# Side-chain changes in a minibinder against a DUF5666 domain-containing protein

The target was a DUF5666 domain-containing protein from unclassified Acidobacteriota.

Target sequence: MKAFRTFIWLAVVAMAAPAAAHHGRGQSFDMKKQVTLKGSVSQVKWQNPHVLIFIDVTDDNGKMVTWGFENSNVHTLATQGYNRNTLKVGQPVTAIVNPATNGEPLGIIVKVILADGKEIMSRERGNPVD

Starting minibinder sequence: MSPKERLIEAIEDEQQAQDQVVYQGFRTEYMALMRVLNAARASGSEAGQEVARETKERMARLFAKYDRINAEMDRAFDELLERVRRQ

The two are predicted to dock like this:
């Protein structure tokens, strides 16, 4: 069992290796398109140069897809009044994002809408992520 | 700009450069794990569910690894900057 699981993991990672090279700024994301995604926070990585937010999104067929979103740097978010505790794992949110051009479940945060309708981390006029 | 201020700026510039390098490594690894996770969930099989569970465990370990790396880097630069600012 462990050898089988390790083999599957190694094979999938090897097939994904070329995709890692395409993460250019601006070119990887469609800054003229916005998508709205409802889900729950699965992880937050509060670090420079980008805070990362991961959201579990359930589609209309009940399938769960984890999305990864880049946000501004720690300093920018702090000046807006946010910190590592602003979003908690399990919290229901709606994210509005500029999606990756390659169809991967990735994007850049435009804003996050909380369950009570409060909008946070809003990026007016599409602040560059680097 | 004073020599002290120029030294502080150089240290902060190096910190930014190291933050960027660490971030790109982290991003490469988490993107690979996310692709496996989402593909495993899409398969709809028992084997896919096992792979998804294993991949989530690997994602958790990846986050912990980079939290340690980031904390050590932050501490090292903070200590260096404090020493320079005290001069």
């Amino acid at each position: 069992m462990k050898a089988f699981r390790t083999f599957i993991w190694l094979a999938v990672v090897a097939m994904a290796a070329p995709a890692a090279a395409h993460h250019g700024r601006g070119q990887s994301f469609d800054m003229k398109k916005q998508v709205t995604l409802k889900g729950s926070v699965s992880q937050v990585k509060w670090q420079n140069p980008h805070v990362l937010i991961f959201i579990d999104v359930t589609d209309d067929n009940g399938k769960m897809v984890t999305w990864g979103f880049e946000n501004s740097n720690v300093h920018t978010l702090a000046t807006q009044g946010y910190n590592r505790n602003t979003l908690k794992v399990g919290q229901p949110v709606t994210a509005i994002v500029n999606p990756a051009t390659n169809g991967e479940p990735l994007g850049i945060i435009v804003k996050v809408i909380l369950a009570d309708g409060k909008e946070i981390m809003s990026r007016e006029r599409g602040n560059p992520v680097d | 700009m004073s020599p002290k201020e120029r030294l502080i700026e150089a240290i902060e510039d190096e910190q930014q450069a190291q933050d960027q390098v660490v971030y790109q490594g982290f991003r490469t690894e988490y993107m690979a794990l996310m692709r496996v996770l989402n593909a495993a969930r899409a398969s709809g099989s028992e084997a896919g569910q096992e792979v998804a569970r294993e991949t989530k465990e690997r994602m958790a370990r990846l986050f912990a690894k980079y939290d340690r790396i980031n904390a050590e880097m932050d501490r090292a630069f903070d200590e260096l900057l404090e020493r320079v600012r005290r001069q």

All structures and binding outcomes were computed with a prediction model, and none was measured in the laboratory.

## Helix 1 and the target's strands and loops

The first design combined R35S, V36I and N38T, and predicted binding was far weaker than for the starting sequence. Binder Arg35 had formed a salt bridge with target Glu104, while binder Asn38 had rested against target Val65 and hydrogen-bonded to the backbone of Thr66. Binder Val36 had made no consistent contact. The variant could not be placed reliably, and the start remained the running best.

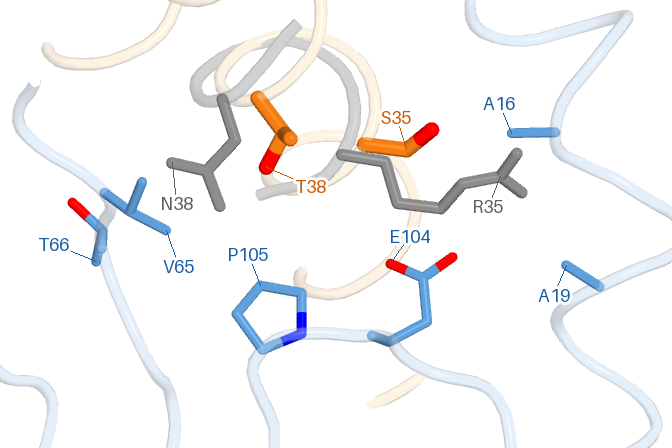
N38T and R35S overlaid on the earlier pose near target Val65, Thr66 and Glu104, with old side chains gray, new ones orange and target residues blue. Here and below, any dashes link polar atoms that lie close in one sampled model; the text goes by what most predictions agree on, which may be fewer bonds.

With Y23K, M34I and R41K, predicted affinity decreased sharply. Binder Tyr23 had contacted target Pro49, His50 and Leu52 and hydrogen-bonded to Glu70. Binder Met34 had lain against target Phe54, Trp67, Gly68 and Leu106. Binder Arg41 had paired with target Asp56, touched Met64 and hydrogen-bonded to Thr66. No dependable complex emerged, and any of the changes could have been responsible.

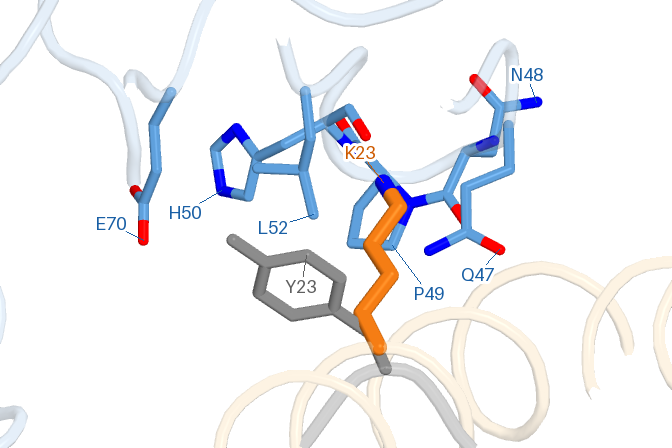
Y23K overlaid on the earlier pose, with target Pro49, His50, Leu52 and Glu70.

R35Y alone left predicted binding essentially unchanged. The salt bridge to target Glu104 gave way to a tyrosine contact with target Ala16. In the same N-terminal stretch of the target, Val13 met binder Val36, and Trp9 hydrogen-bonded to binder Thr55. Either the salt bridge contributed little or the new contacts offset its loss. The change was not retained.

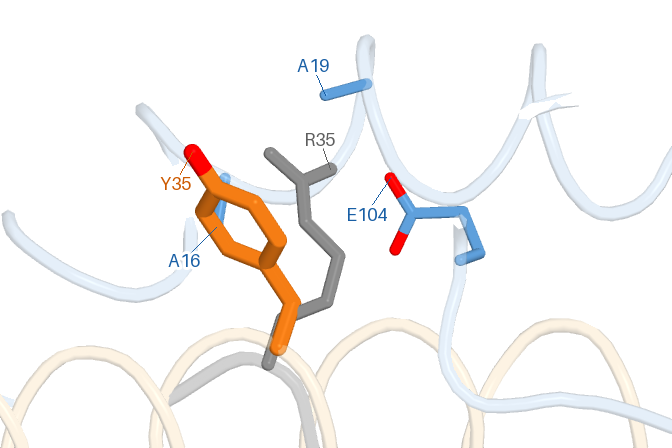
R35Y with target Ala16, Ala19 and Glu104.

## Helix 2 and the patch around target Phe54 and Leu106

The predicted effect of D67A was negative. Binder Asp67, on helix 2, had formed a salt bridge with target Lys45, which alanine only grazed. A methyl group cannot complement a lysine's positive charge, so the lost pairing probably explained the decline.

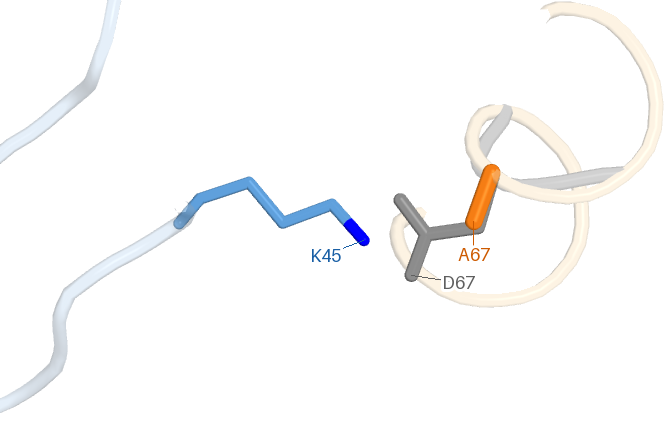
D67A beside target Lys45, with the old binder overlaid on the new pose.

A design carrying Q20F, M34S and F63K was far inferior by the score. Binder Gln20 had only brushed target Pro49, but binder Met34 and Phe63 had both contacted target Phe54, with Phe63 also reaching target Gln43 and Lys45. Polar replacements may have removed the nonpolar cover from that target ring, although there was no trustworthy pose to confirm this.

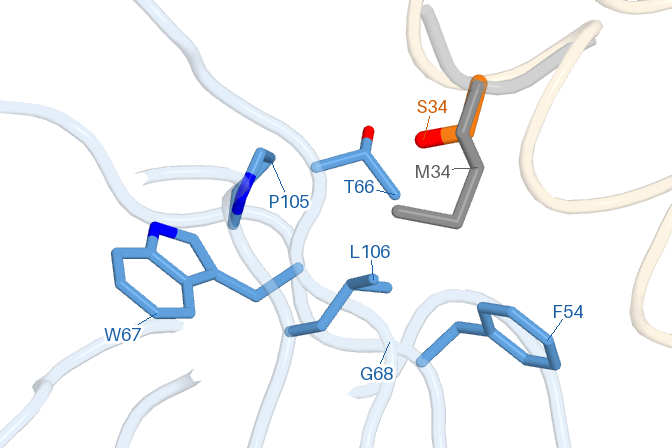
M34S overlaid on the earlier pose, with target Phe54, Trp67, Gly68 and Leu106.

M31Q was predicted to improve binding, and this design became the running best. Binder Gln31 lay against target Leu106, as methionine had, while the binder's pose shifted. Glutamine has a similar reach but a polar tip, which might suit a partly exposed position. The contacts themselves did not explain the gain.

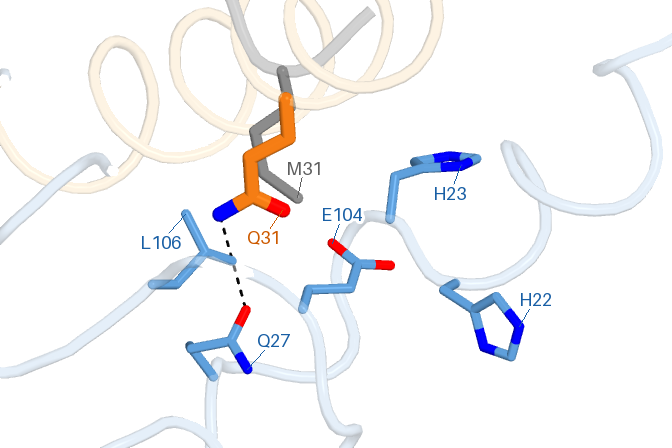
M31Q with target His22, His23, Gln27, Glu104 and Leu106.

## Target Thr66 and the neighboring strands

L37Q, added to the Gln31 design, greatly decreased predicted affinity. Binder Leu37 had touched target Thr66 only lightly, and glutamine found no lasting partner. As the binder moved, its Phe26 lost contact with target Lys45 and its Arg35 gained packing against target Glu104. The leucine may have helped seat the helix, since its light contact hardly accounted for so large an effect.

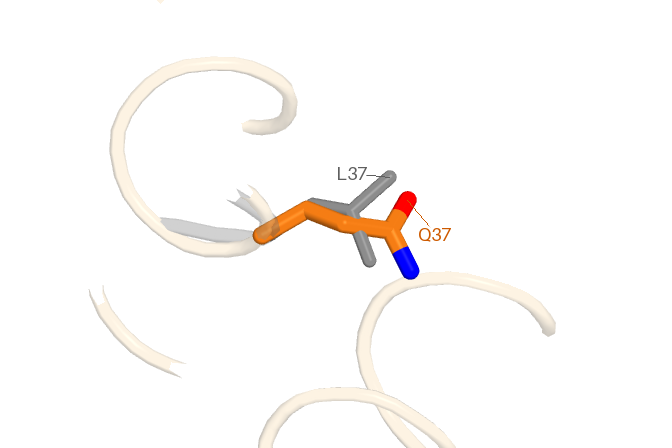
L37Q with the old binder overlaid on the new pose and no target residue near enough to draw.

Predicted binding was weaker with Q20E, T28S and N38S together. Binder Ser38 kept neither of the asparagine's interactions with target Val65 and Thr66. Binder Glu20 skimmed target Pro49 and His50, while position 28 still lacked a steady partner. In the shifted pose, binder Asp19, Arg27 and Tyr30 gained packing against target Pro49, Phe29 and Leu106, respectively, while binder Phe26, Tyr30 and Met34 lost it with target Lys45, Leu52 and Phe54. The changes' separate effects were unresolved.

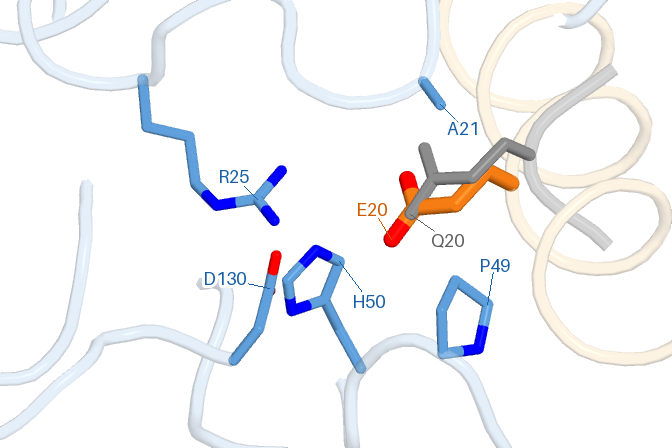
Q20E near target Arg25, Pro49 and His50, with the old binder overlaid on the new pose.

On its own, N38T was predicted to impair binding severely, and the model no longer settled on a binding mode. Threonine is shorter than asparagine, lacks its amide and is less favorable in a helix, so it probably could not preserve the hydrogen bond to the backbone of target Thr66. This change may also have sufficed to cause the first design's decline.

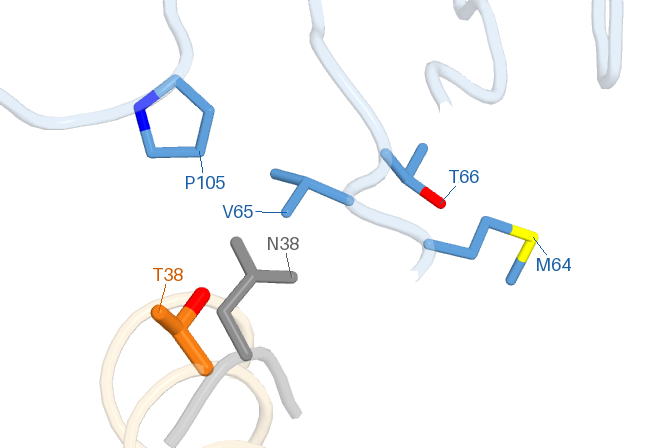
N38T with target Met64, Val65, Thr66 and Pro105.

F63K alone had a strongly negative predicted effect. In the running best, binder Phe63 had rested on target Gln43 and Phe54, whereas the lysine variant's placement was uncertain. A flexible, charged chain was probably a poor substitute for a flat ring here, and nearby target Lys45 may have repelled it.

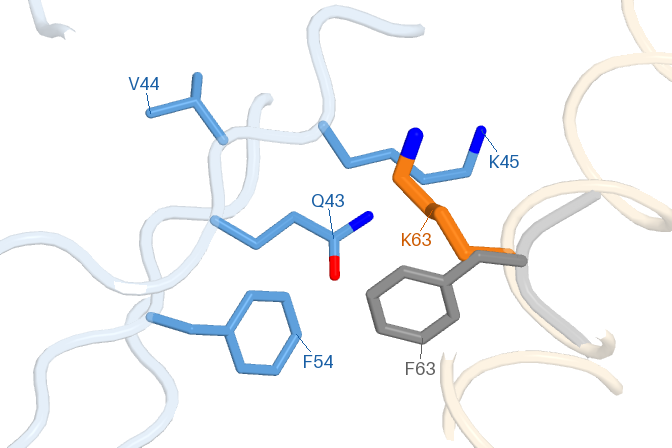
F63K overlaid on the earlier pose, with target Gln43, Lys45 and Phe54.

## The target's Gln47 loop and the middle of helix 1

With D19N, F26E and G44N, predicted affinity increased, and all three changes were carried into the running best. Binder Phe26 had leaned on target Lys45 and Leu52, whereas Glu26 hydrogen-bonded to target Gln47, whose amide can donate to a carboxylate. Binder position 19 still only grazed target Asn48 and Pro49, and loop position 44 remained without a regular contact. Binder Arg35 also gained packing against target Glu104. This design alone could not apportion the credit.

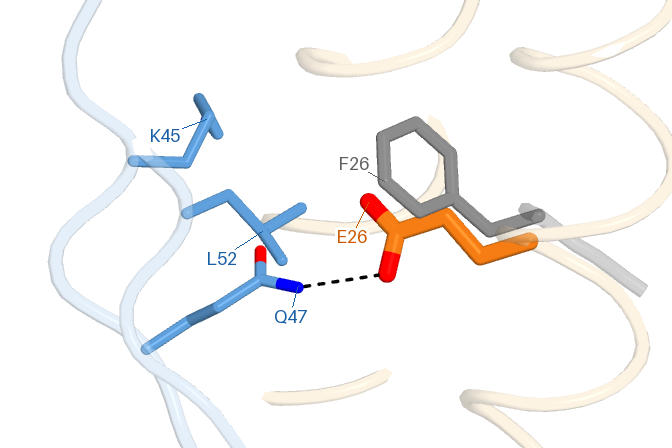
F26E with target Lys45, Gln47 and Leu52.

The combination of N19D, Q31F and S43D was inferior by the score to the new running best. Binder Phe31 kept the contact with target Leu106 and added target Gln27 as the pose shifted. Binder position 19 remained marginal, and position 43 had no steady partner before or after. The extra packing brought no net benefit, though either added negative charge could have contributed to the decline.

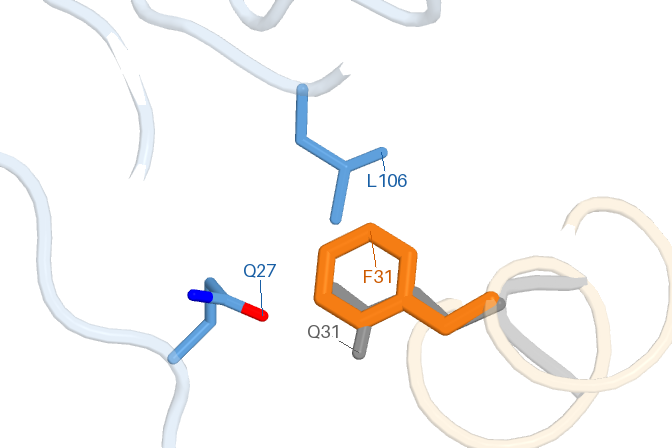
Q31F near target Gln27 and Leu106, with the old binder overlaid on the new pose.

The single reversion E26F made predicted binding much weaker. The binder shifted, and its restored phenylalanine contacted target Leu52 but could not hydrogen-bond to target Gln47. Because binder Asn19 and Asn44 stayed in place, this design isolated the value of Glu26 and suggested that a polar interaction suited the site better than aromatic packing.

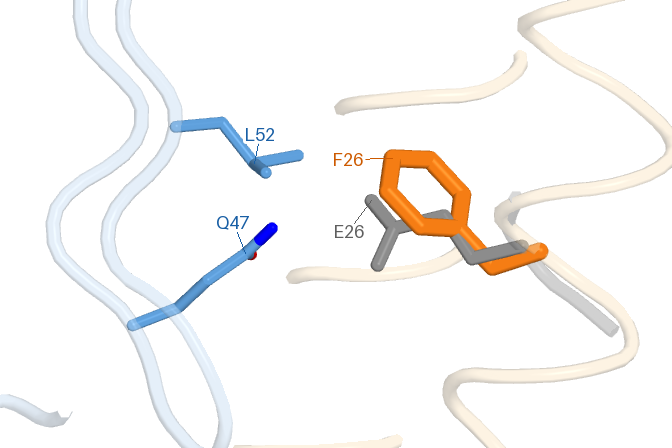
E26F near target Gln47 and Leu52, with the old binder overlaid on the new pose.

When E26F was combined with Q31F and R61A, predicted affinity decreased steeply. The hydrogen bond to target Gln47 again gave way to contact with target Leu52, which binder Tyr30 lost in the altered pose. Binder Phe31 still met target Leu106, and position 61 had no consistent contact in either form. Losing Glu26 could have been enough to explain the outcome.

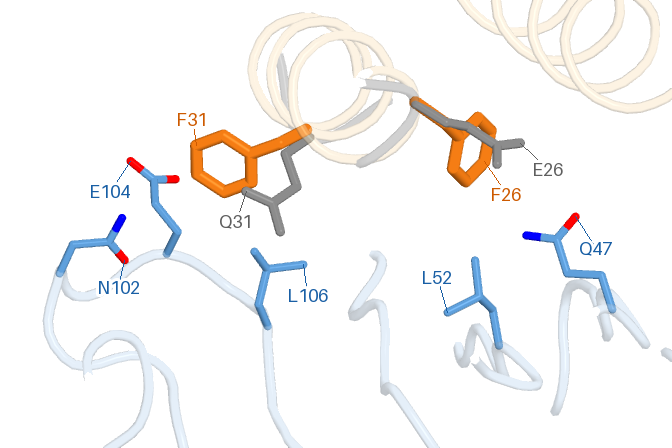
Q31F and E26F near target Gln47, Leu52 and Leu106, with the old binder overlaid on the new pose.

N19D, Q31F and N44G together were predicted to impair binding greatly, even with binder Glu26 retained. Binder Phe31 stayed against target Leu106, binder Asp19 brushed target Pro49 but no longer Asn48, and position 44 remained unengaged. The pose shifted, bringing binder Met34 against target Thr66. These modest differences did not explain the size of the loss.

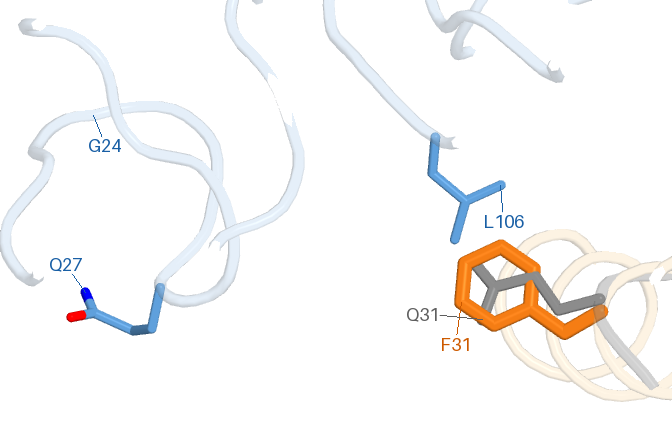
Q31F with target Gly24, Gln27 and Leu106.

For Q20D, Y30N and N38Y, the predicted effect was strongly negative. Binder Gln20 had lain against target Pro49, binder Tyr30 had covered target Leu52 and Phe54, and binder Asn38 had engaged target Val65 and Thr66. No reliable arrangement was found. Removing the ring at position 30 and replacing the amide at position 38 were both plausible causes, but neither was isolated.

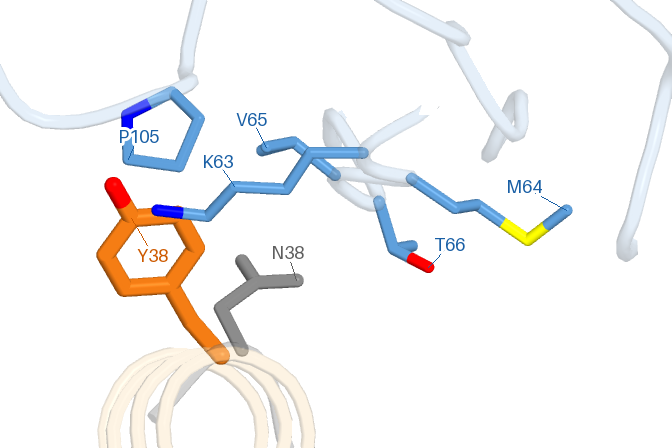
N38Y overlaid on the earlier pose, with target Met64, Val65 and Thr66.

## The interface as a whole

The best design overall carried D19N, F26E, M31Q and G44N. Its interface was modelled with confidence, and its predicted binding was far stronger than that of the start.

Final sequence: MSPKERLIEAIEDEQQAQNQVVYQGERTEYQALMRVLNAARASNSEAGQEVARETKERMARLFAKYDRINAEMDRAFDELLERVRRQ

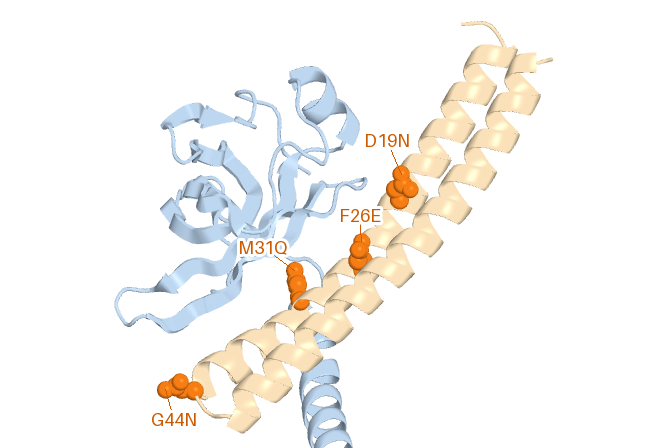
The final complex, with the target pale blue, the binder pale orange and side chains that differ from the start as orange spheres.

The predictions favored a binder that covered target Leu52, Phe54 and Leu106 with aromatic or nonpolar side chains, supplied by Tyr23, Tyr30, Met34 and Phe63. Of these, only Phe63 was tested alone. Around this center they favored specific polar partners: glutamate at binder position 26 for target Gln47, asparagine at 38 for the backbone of target Thr66, and aspartate at 67 for target Lys45. Glutamine was preferred to methionine at binder position 31, and leucine to glutamine at 37. Binder Arg27, Arg35 and Arg41 paired with target Glu70, Glu104 and Asp56, respectively, although the first was never varied, the second tolerated tyrosine and the third was changed only in combination.

The predictions argued against phenylalanine at binder position 26, lysine at 63 and loss of the acid at 67. Every design that replaced Asn38 or introduced Phe31 also fared worse, though among those changes only N38T was isolated. Overall, they favored keeping the nonpolar center intact and matching the polar groups at its rim over adding aromatic bulk there.